Substitutions in a minibinder against replication initiation protein

The target is replication initiation protein: MISRKAFIDKANQEGFSFNIQIPWWTYNNFKSLVWRKRLSEEQLYQIFLLLCREVEDRQMQAVADKRKYQTGFYVAVCNGREFRFEFAFKKNQELRVYNLFETVNGRKKLTLMDLLDYIMD

The starting minibinder is: MSKEEIEQLSREILIDFDDEDNEGEGMSKKELKKAIKKVAKKRKGLSDKEVDKLTKKAFRKMMRGNQ

A model of the two together, with the target as the first chain:
């Protein structure tokens, strides 16, 4: 799978009205889904572009100018599976994607590590 | 705080962590929690218990895909 920087650079070249940022932990979520074969790398990029188009269509730039940032989510369907992006739109026209995980019936699909985190709390 | 408030504040703390150029790649889990806690402490009106809870939630959001 390509580097985080290369992914971000590729997405920013698509011509959306905002700058795209993906923190390192979010990109690790991307790699995990591809490694576990929940999505191909190409499918991941395509649903990421759908997210970016949806954010642009929502005109979130105007809300960000009045607040520090506005949070939201977007659910993509691919291969009969649901994938939820969680993001913030920040002032100065920046989309930051803070999470991605698979959902089933609108709920996060729990992994073994998620279950261990709940138990060990 | 309500469940909704806890979720929103934890997201905001994670966003603020990222904004402060806290490049945490390569830090231990303990170091990351400490750095997130420092960011959470900057918010006014939170008890120590609330800071700890929000830090834990923000850290969990960060680590969701590392499996």
């Amino acid at each position: 799978m390509i580097s985080r920087k290369a992914f971000i650079d590729k997405a920013n070249q698509e011509g959306f009205s905002f700058n795209i940022q993906i923190p390192w932990w979010t990109y690790n979520n991307f790699k995990s889904l591809v490694w576990r074969k929940r999505l191909s790398e190409e499918q991941l990029y395509q649903i990421f572009l759908l997210l970016c188009r949806e954010v642009e269509d929502r005109q979130m730039q105007a809300v960000a100018d009045k607040r520090k940032y506005q949070t939201g989510f977007y659910v993509a369907v691919c291969n009969g599976r649901e994938f939820r992006f969680e993001f913030a739109f920040k002032k100065n026209q920046e989309l930051r994607v803070y999470n991605l995980f698979e959902t089933v019936n609108g709920r996060k699909k729990l992994t073994l590590m998620d279950l261990l985190d709940y138990i060990m709390d | 705080m309500s469940k909704e408030e806890i979720e929103q504040l934890s997201r905001e703390i994670l966003i603020d962590f990222d904004d402060e150029d806290n490049e945490g790649e390569g830090m231990s889990k303990k170091e990351l929690k400490k750095a997130i806690k420092k960011v959470a402490k900057k918010r006014k009106g939170l008890s120590d218990k609330e800071v700890d809870k929000l830090t834990k939630k923000a850290f969990r959001k960060m680590m969701r895909g590392n499996q």

All structures and binding effects here are computed rather than measured, and they may be mistaken.

Do the binder substitutions D18E and Q67M reduce predicted affinity? Yes, they reduce it, so the starting design stays. Binder D18 lies against target P23 and W25 and forms a salt bridge with target R96, while binder Q67 rests on target M113. The mutant cannot be placed reliably. Glutamate keeps the charge but may be too long here, though either substitution could be responsible.

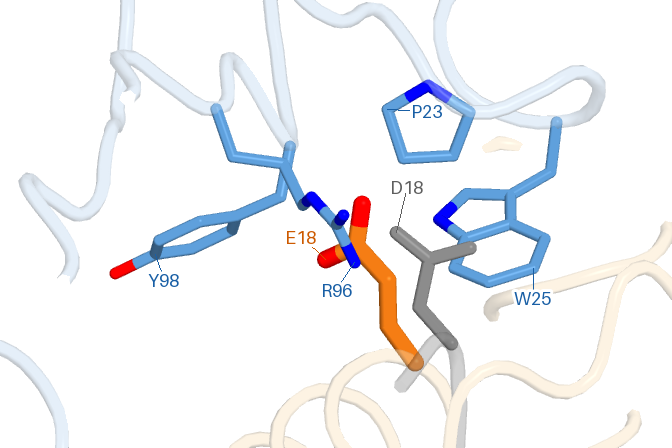
D18E near target P23, W25, R96 and Y98, with the old side chain gray, the new one orange and target residues blue. Throughout, dashed lines are the polar contacts of just the one model drawn; the discussion ignores those that don't recur across predictions.

Good or bad for binding: G24T, K56W and K61R? Good, by prediction, and all three carry forward. In a binder loop, T24 hydrogen-bonds to target W24, which glycine only grazed. In helix 3, R61 gains a salt bridge to target E86 and a backbone hydrogen bond to target N99, while W56 gives up lysine's salt bridge to target D121. The new polar contacts plausibly outweigh that loss.

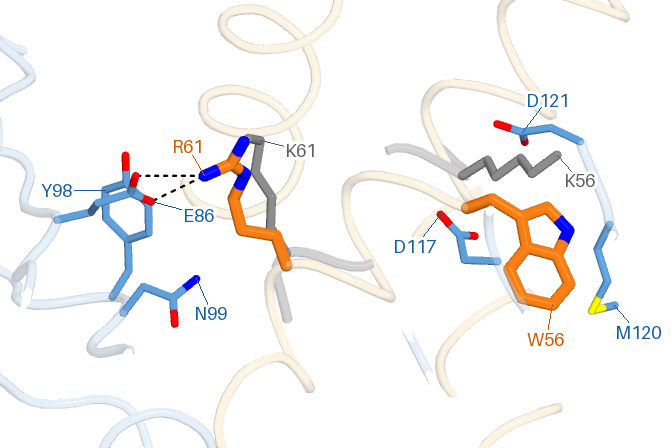
K61R and K56W with target E86, N99, D117 and D121.

Do D16R, D19T and E25D push affinity up or down? It is predicted to fall far below that of the best design so far. In helix 1, binder D16 hydrogen-bonds to target Y69 and binder D19 pairs with target K90; the binder's loop residue E25 leans on target W24. No dependable pose emerges, but removing two acids and adding arginine probably suits this basic patch poorly.

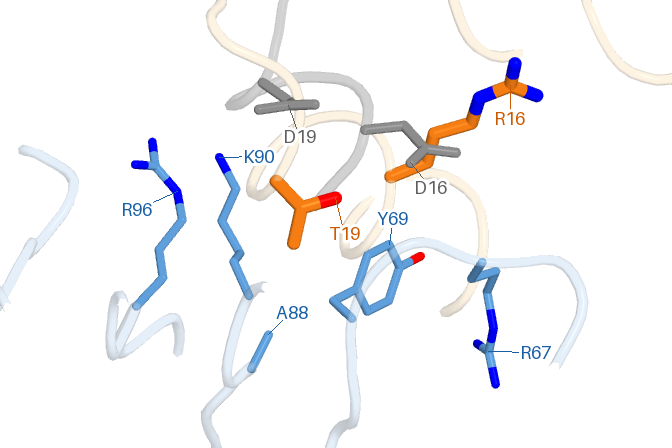
D19T and D16R with target R67, Y69, K90 and R96.

Do E25N, G65E and Q67E give the target a stronger partner than the best design so far? No, a much weaker one is predicted, with no clear placement. Binder G65 and Q67 only skim the target, so there is little contact to lose there. Added charge on the tail may be unwelcome, or asparagine may lose E25's packing against target W24.

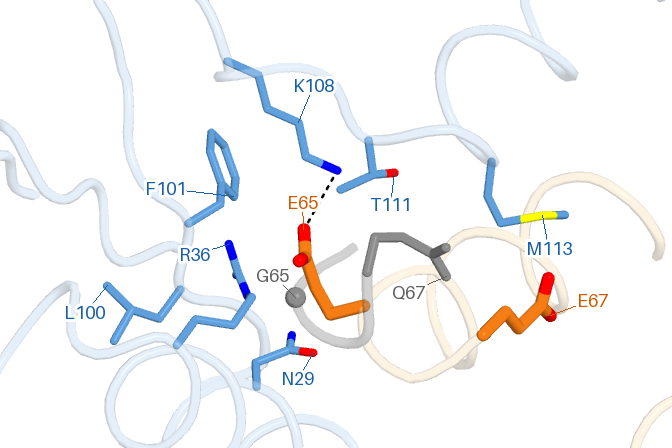
G65E and Q67E with target N29, R36, L100 and M113.

Are E25R and M62A expected to increase affinity? No; a large decrease is expected. Binder E25 and M62 both touch target W24, and M62, in helix 3, also reaches target W25. The mutant's pose is uncertain, but alanine presumably covers these rings less well than methionine, and the charge reversal may add to the cost.

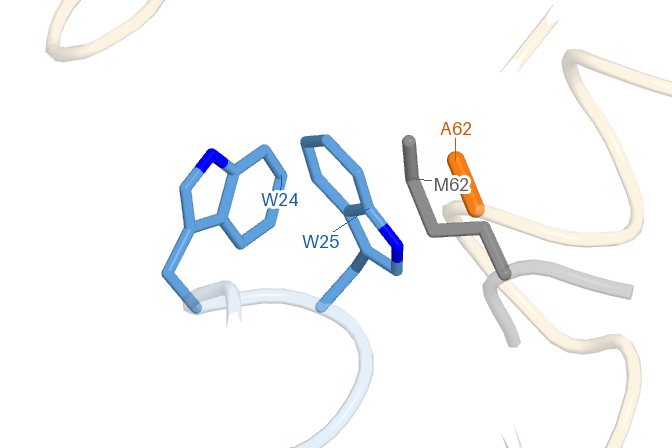
M62A beside target W24 and W25.

What is the call on E12R with R61V: keep, cut or indifferent? Cut; predicted binding worsens sharply. Binder E12 meets target Y69 through packing and a backbone hydrogen bond, and binder R61 engages target E86 and N99. Valine cannot form a salt bridge, a likely liability, although there is no trustworthy pose to confirm it.

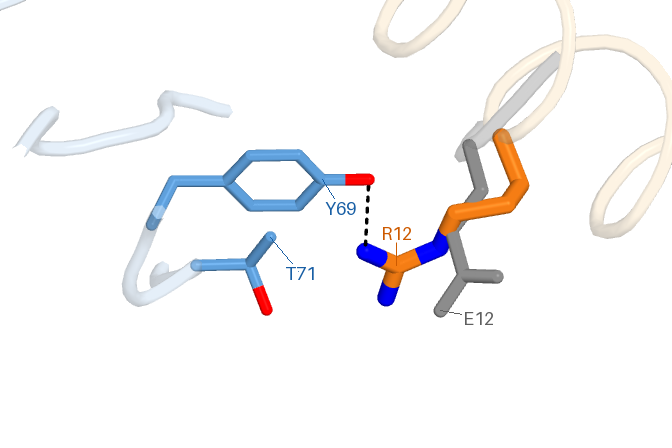
E12R beside target Y69 and T71.

Do D16S, M62F and N66T reduce predicted affinity? Yes, greatly, and the binder's position becomes uncertain. At stake are D16's hydrogen bond to target Y69, M62's fit against target W24 and W25, and N66's backbone hydrogen bond to target N29. A rigid ring may fit the tryptophans less well than flexible methionine, but the three effects cannot be separated.

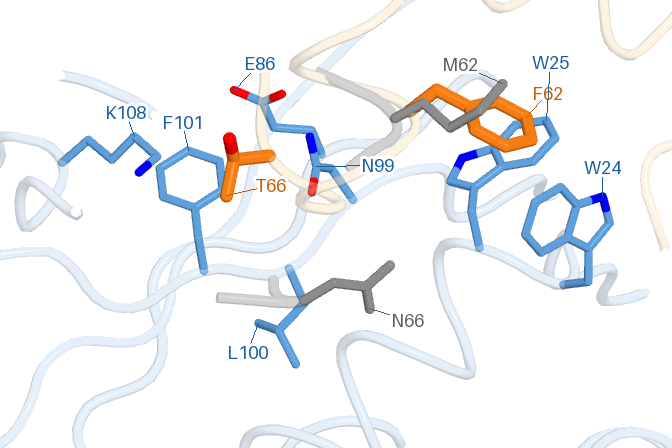
N66T and M62F laid onto the earlier design's pose, with target W24, W25, L100 and F101.

Good or bad for binding: L32R with R61Y? Very bad, by prediction. Binder L32, in helix 2, gives target W24 a hydrophobic neighbor, and binder R61 gives target E86 an opposite charge. No convincing complex results, perhaps because the mutant adds charge at an oily contact while removing it from a salt bridge.

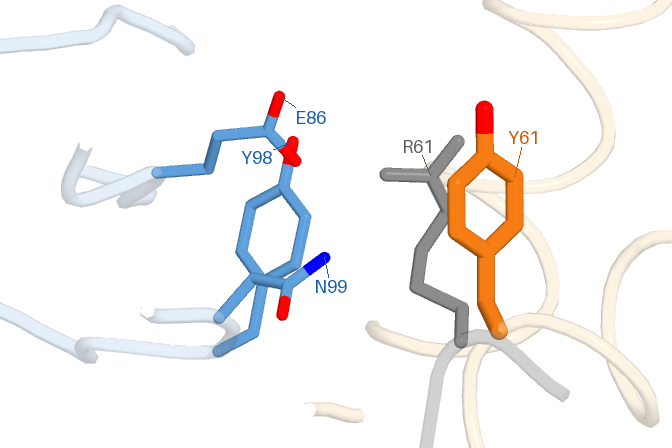
R61Y with target E86, Y98 and N99.

Do E12Q and R60K push affinity up or down? Down, in the prediction. Binder Q12 only brushes target Y69, losing glutamate's packing and backbone hydrogen bond. Binder K60 gains a salt bridge to target D117, and binder D18 and E25 gain bridges to target K90 and R4, respectively. The looser hold on Y69 may matter more than these additions.

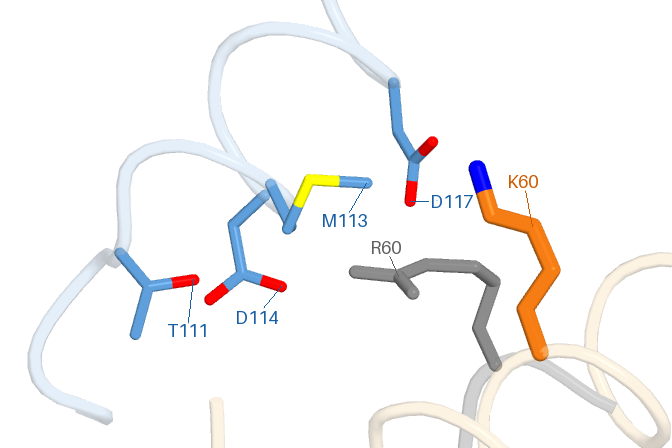
R60K with target M113, D114 and D117.

Do D16Y and R61H give the target a stronger partner than the best design so far? No, a far weaker one is predicted, without a reliable pose. Bulky tyrosine may disturb D16's hydrogen bond to target Y69, and histidine, shorter and mostly neutral, is probably a poor replacement for arginine opposite target E86.

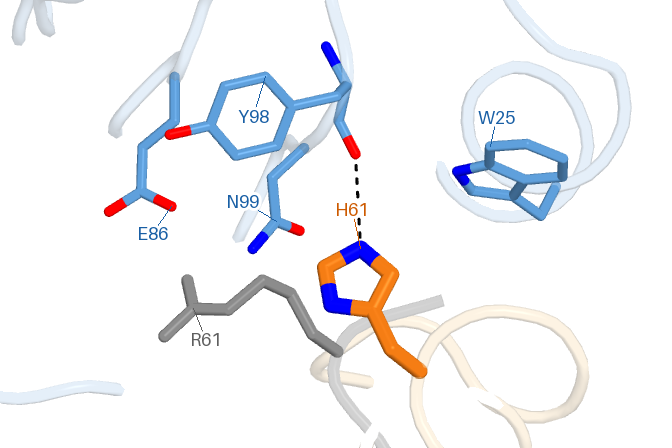
R61H with target W25, E86, Y98 and N99.

Are E25K, R61Y and N66Y expected to increase affinity? No; a steep decrease is expected. Binder K25 lets go of target W24. Binder Y61 hydrogen-bonds to target E86 but loses the salt bridge and the bond to target N99, and binder Y66 loses the backbone bond to target N29. New packing of binder T24 against target W24 apparently cannot compensate.

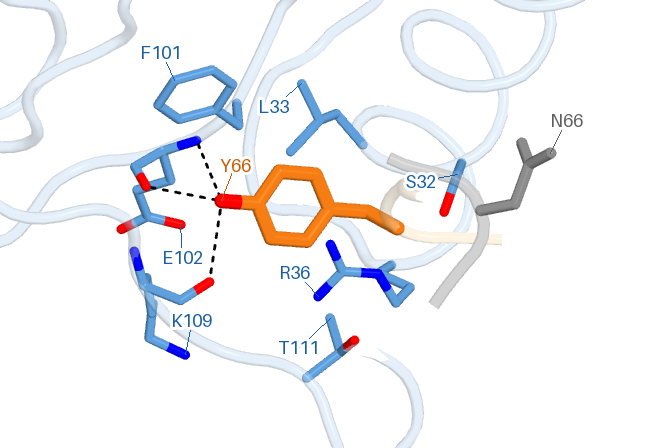
N66Y with target S32, L33, R36 and T111.

Keep, cut or indifferent: D21N with M27R? Keep; predicted binding improves, and this becomes the best design so far. Neither loop position holds a lasting contact with the target before or after, although binder W56 now settles against target D121. The contacts do not really explain the gain; an indirect effect on loop shape or charge is possible.

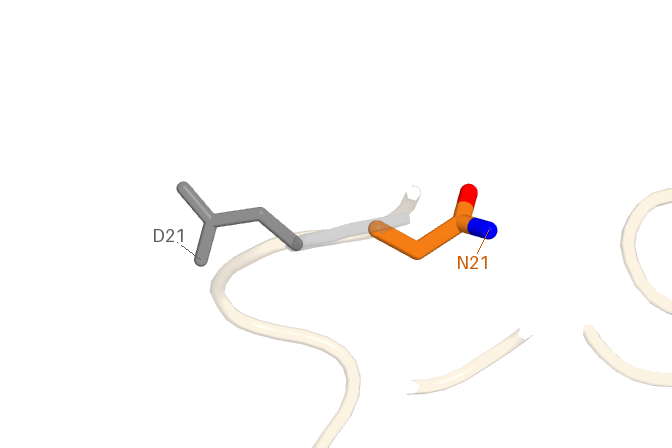
D21N, with no target residue close enough to be drawn.

Do V39T and R64G reduce predicted affinity? No, they raise it, and both carry forward. Binder position 39, in helix 2, stays off the interface. Binder G64 gives up arginine's packing against target K108, and binder M62 loses contact with target W24. Removing a positive charge beside a lysine may relieve repulsion, but V39T could also contribute.

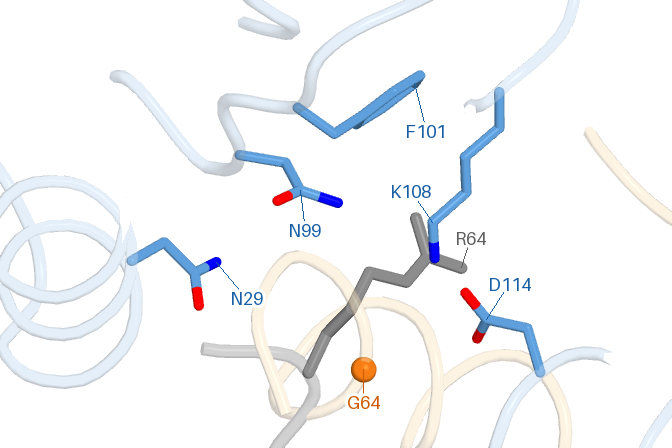
R64G with target F101, K108 and D114.

Good or bad for binding: E12F, L14A and R60Q? Very bad, as modelled against the best design so far. Binder F12 spreads over target R67, Y69 and T71, where glutamate by now makes only glancing contact. However, binder A14 loses leucine's contact with target W25, and binder Q60 loses the salt bridge to target D114. Hydrogen bonds from binder Q8 and D18 to target T71 and Y98 also vanish. Together these losses seem to outweigh the aromatic packing.

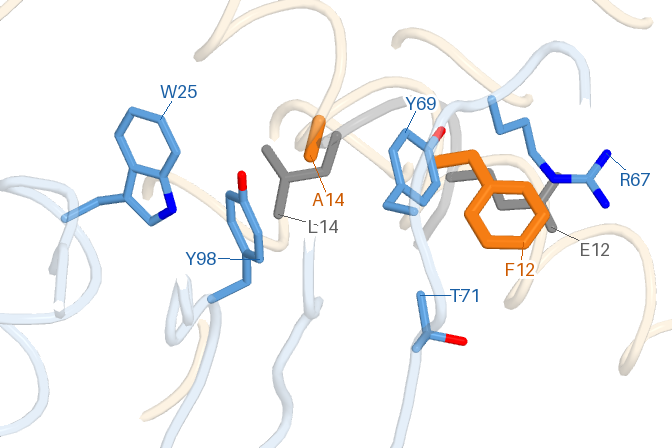
E12F and L14A with target W25, R67, Y69 and T71.

Do E12K, I15K and N66T push affinity up or down? Far down, by prediction, leaving the pose unresolved. Binder I15 nestles among target Y69, A88 and Y98, a largely nonpolar site where burying lysine would probably be costly. Threonine may also upset binder N66's hydrogen bonds to target S32 and the backbone of target L100.

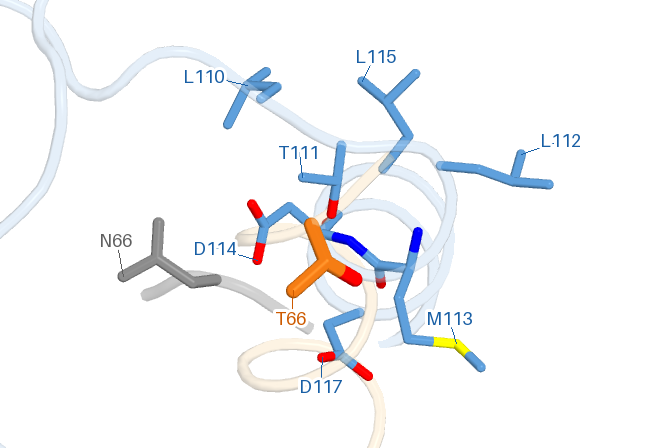
N66T laid onto the earlier design's pose, with target T111, M113 and D114.

Do D16E, E25N and M62L give the target a stronger partner than the best design so far? No, a much weaker one is predicted, and its placement is unclear. Binder D16 bonds to target R67 and Y69, binder E25 touches target W24, and binder M62 touches target W25. The substitutions are chemically mild, which suggests that exact length or shape matters somewhere among them.

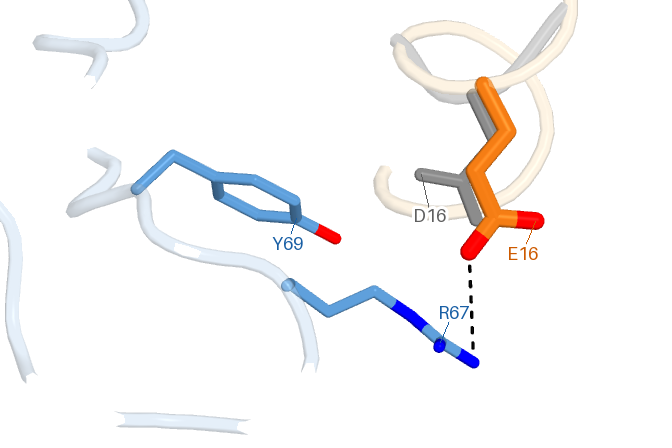
D16E beside target R67 and Y69.

Are I15W and T24Y expected to increase affinity? No; a large decrease is expected. Binder W15 still meets target Y69 and Y98 but trades target A88 for T71, and binder Q8 loses its hydrogen bond to that threonine. Binder Y24 loses the hydrogen bond to target W24. Both rings may be too large for their sites.

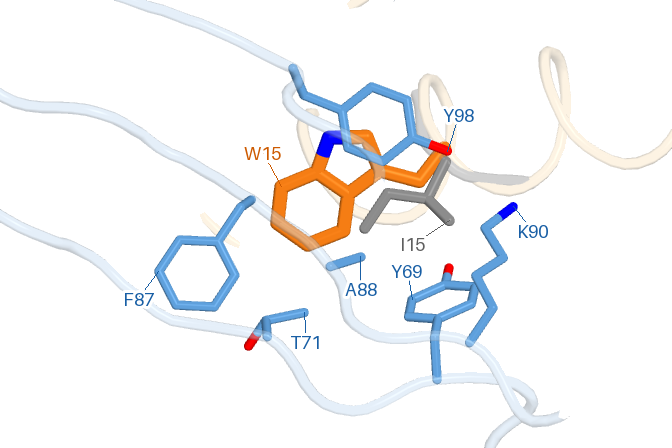
I15W with target Y69, T71, A88 and Y98.

The best design overall carries D21N, G24T, M27R, V39T, K56W, K61R and R64G, and is predicted to bind far better than the start, with a confidently modelled interface: MSKEEIEQLSREILIDFDDENNETEGRSKKELKKAIKKTAKKRKGLSDKEVDKLTWKAFRRMMGGNQ

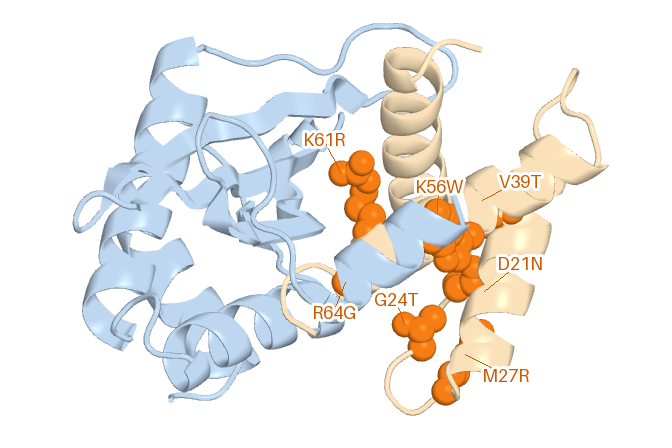
The final complex, with the target pale blue, the binder pale orange and side chains that differ from the start as orange spheres.

The predictions favor a binder that fits closely around the target's aromatic residues. On the binder, that means compact, hydrophobic I15 against target Y69, A88 and Y98; nonpolar L14, F17 and M62 against target W25; and E25, L32 and a small hydrogen-bonding T24 around target W24. They also favor matched charges: the short acids D16, D18 and D19 of helix 1 face target R67, R96 and K90, while R60, R61 and the lysines of helix 3 face target D114, E86 and D121. Near the binder's tail, the favored design has glycine at 64 and a hydrogen-bonding asparagine at 66.

The predictions disfavor charge or bulk at binder position 15, trimming the side chains that cover the tryptophans, and replacing binder D16, E25, R61, M62 or N66, in several cases even with a similar residue. Because every mutant combines substitutions, each of these preferences remains an inference.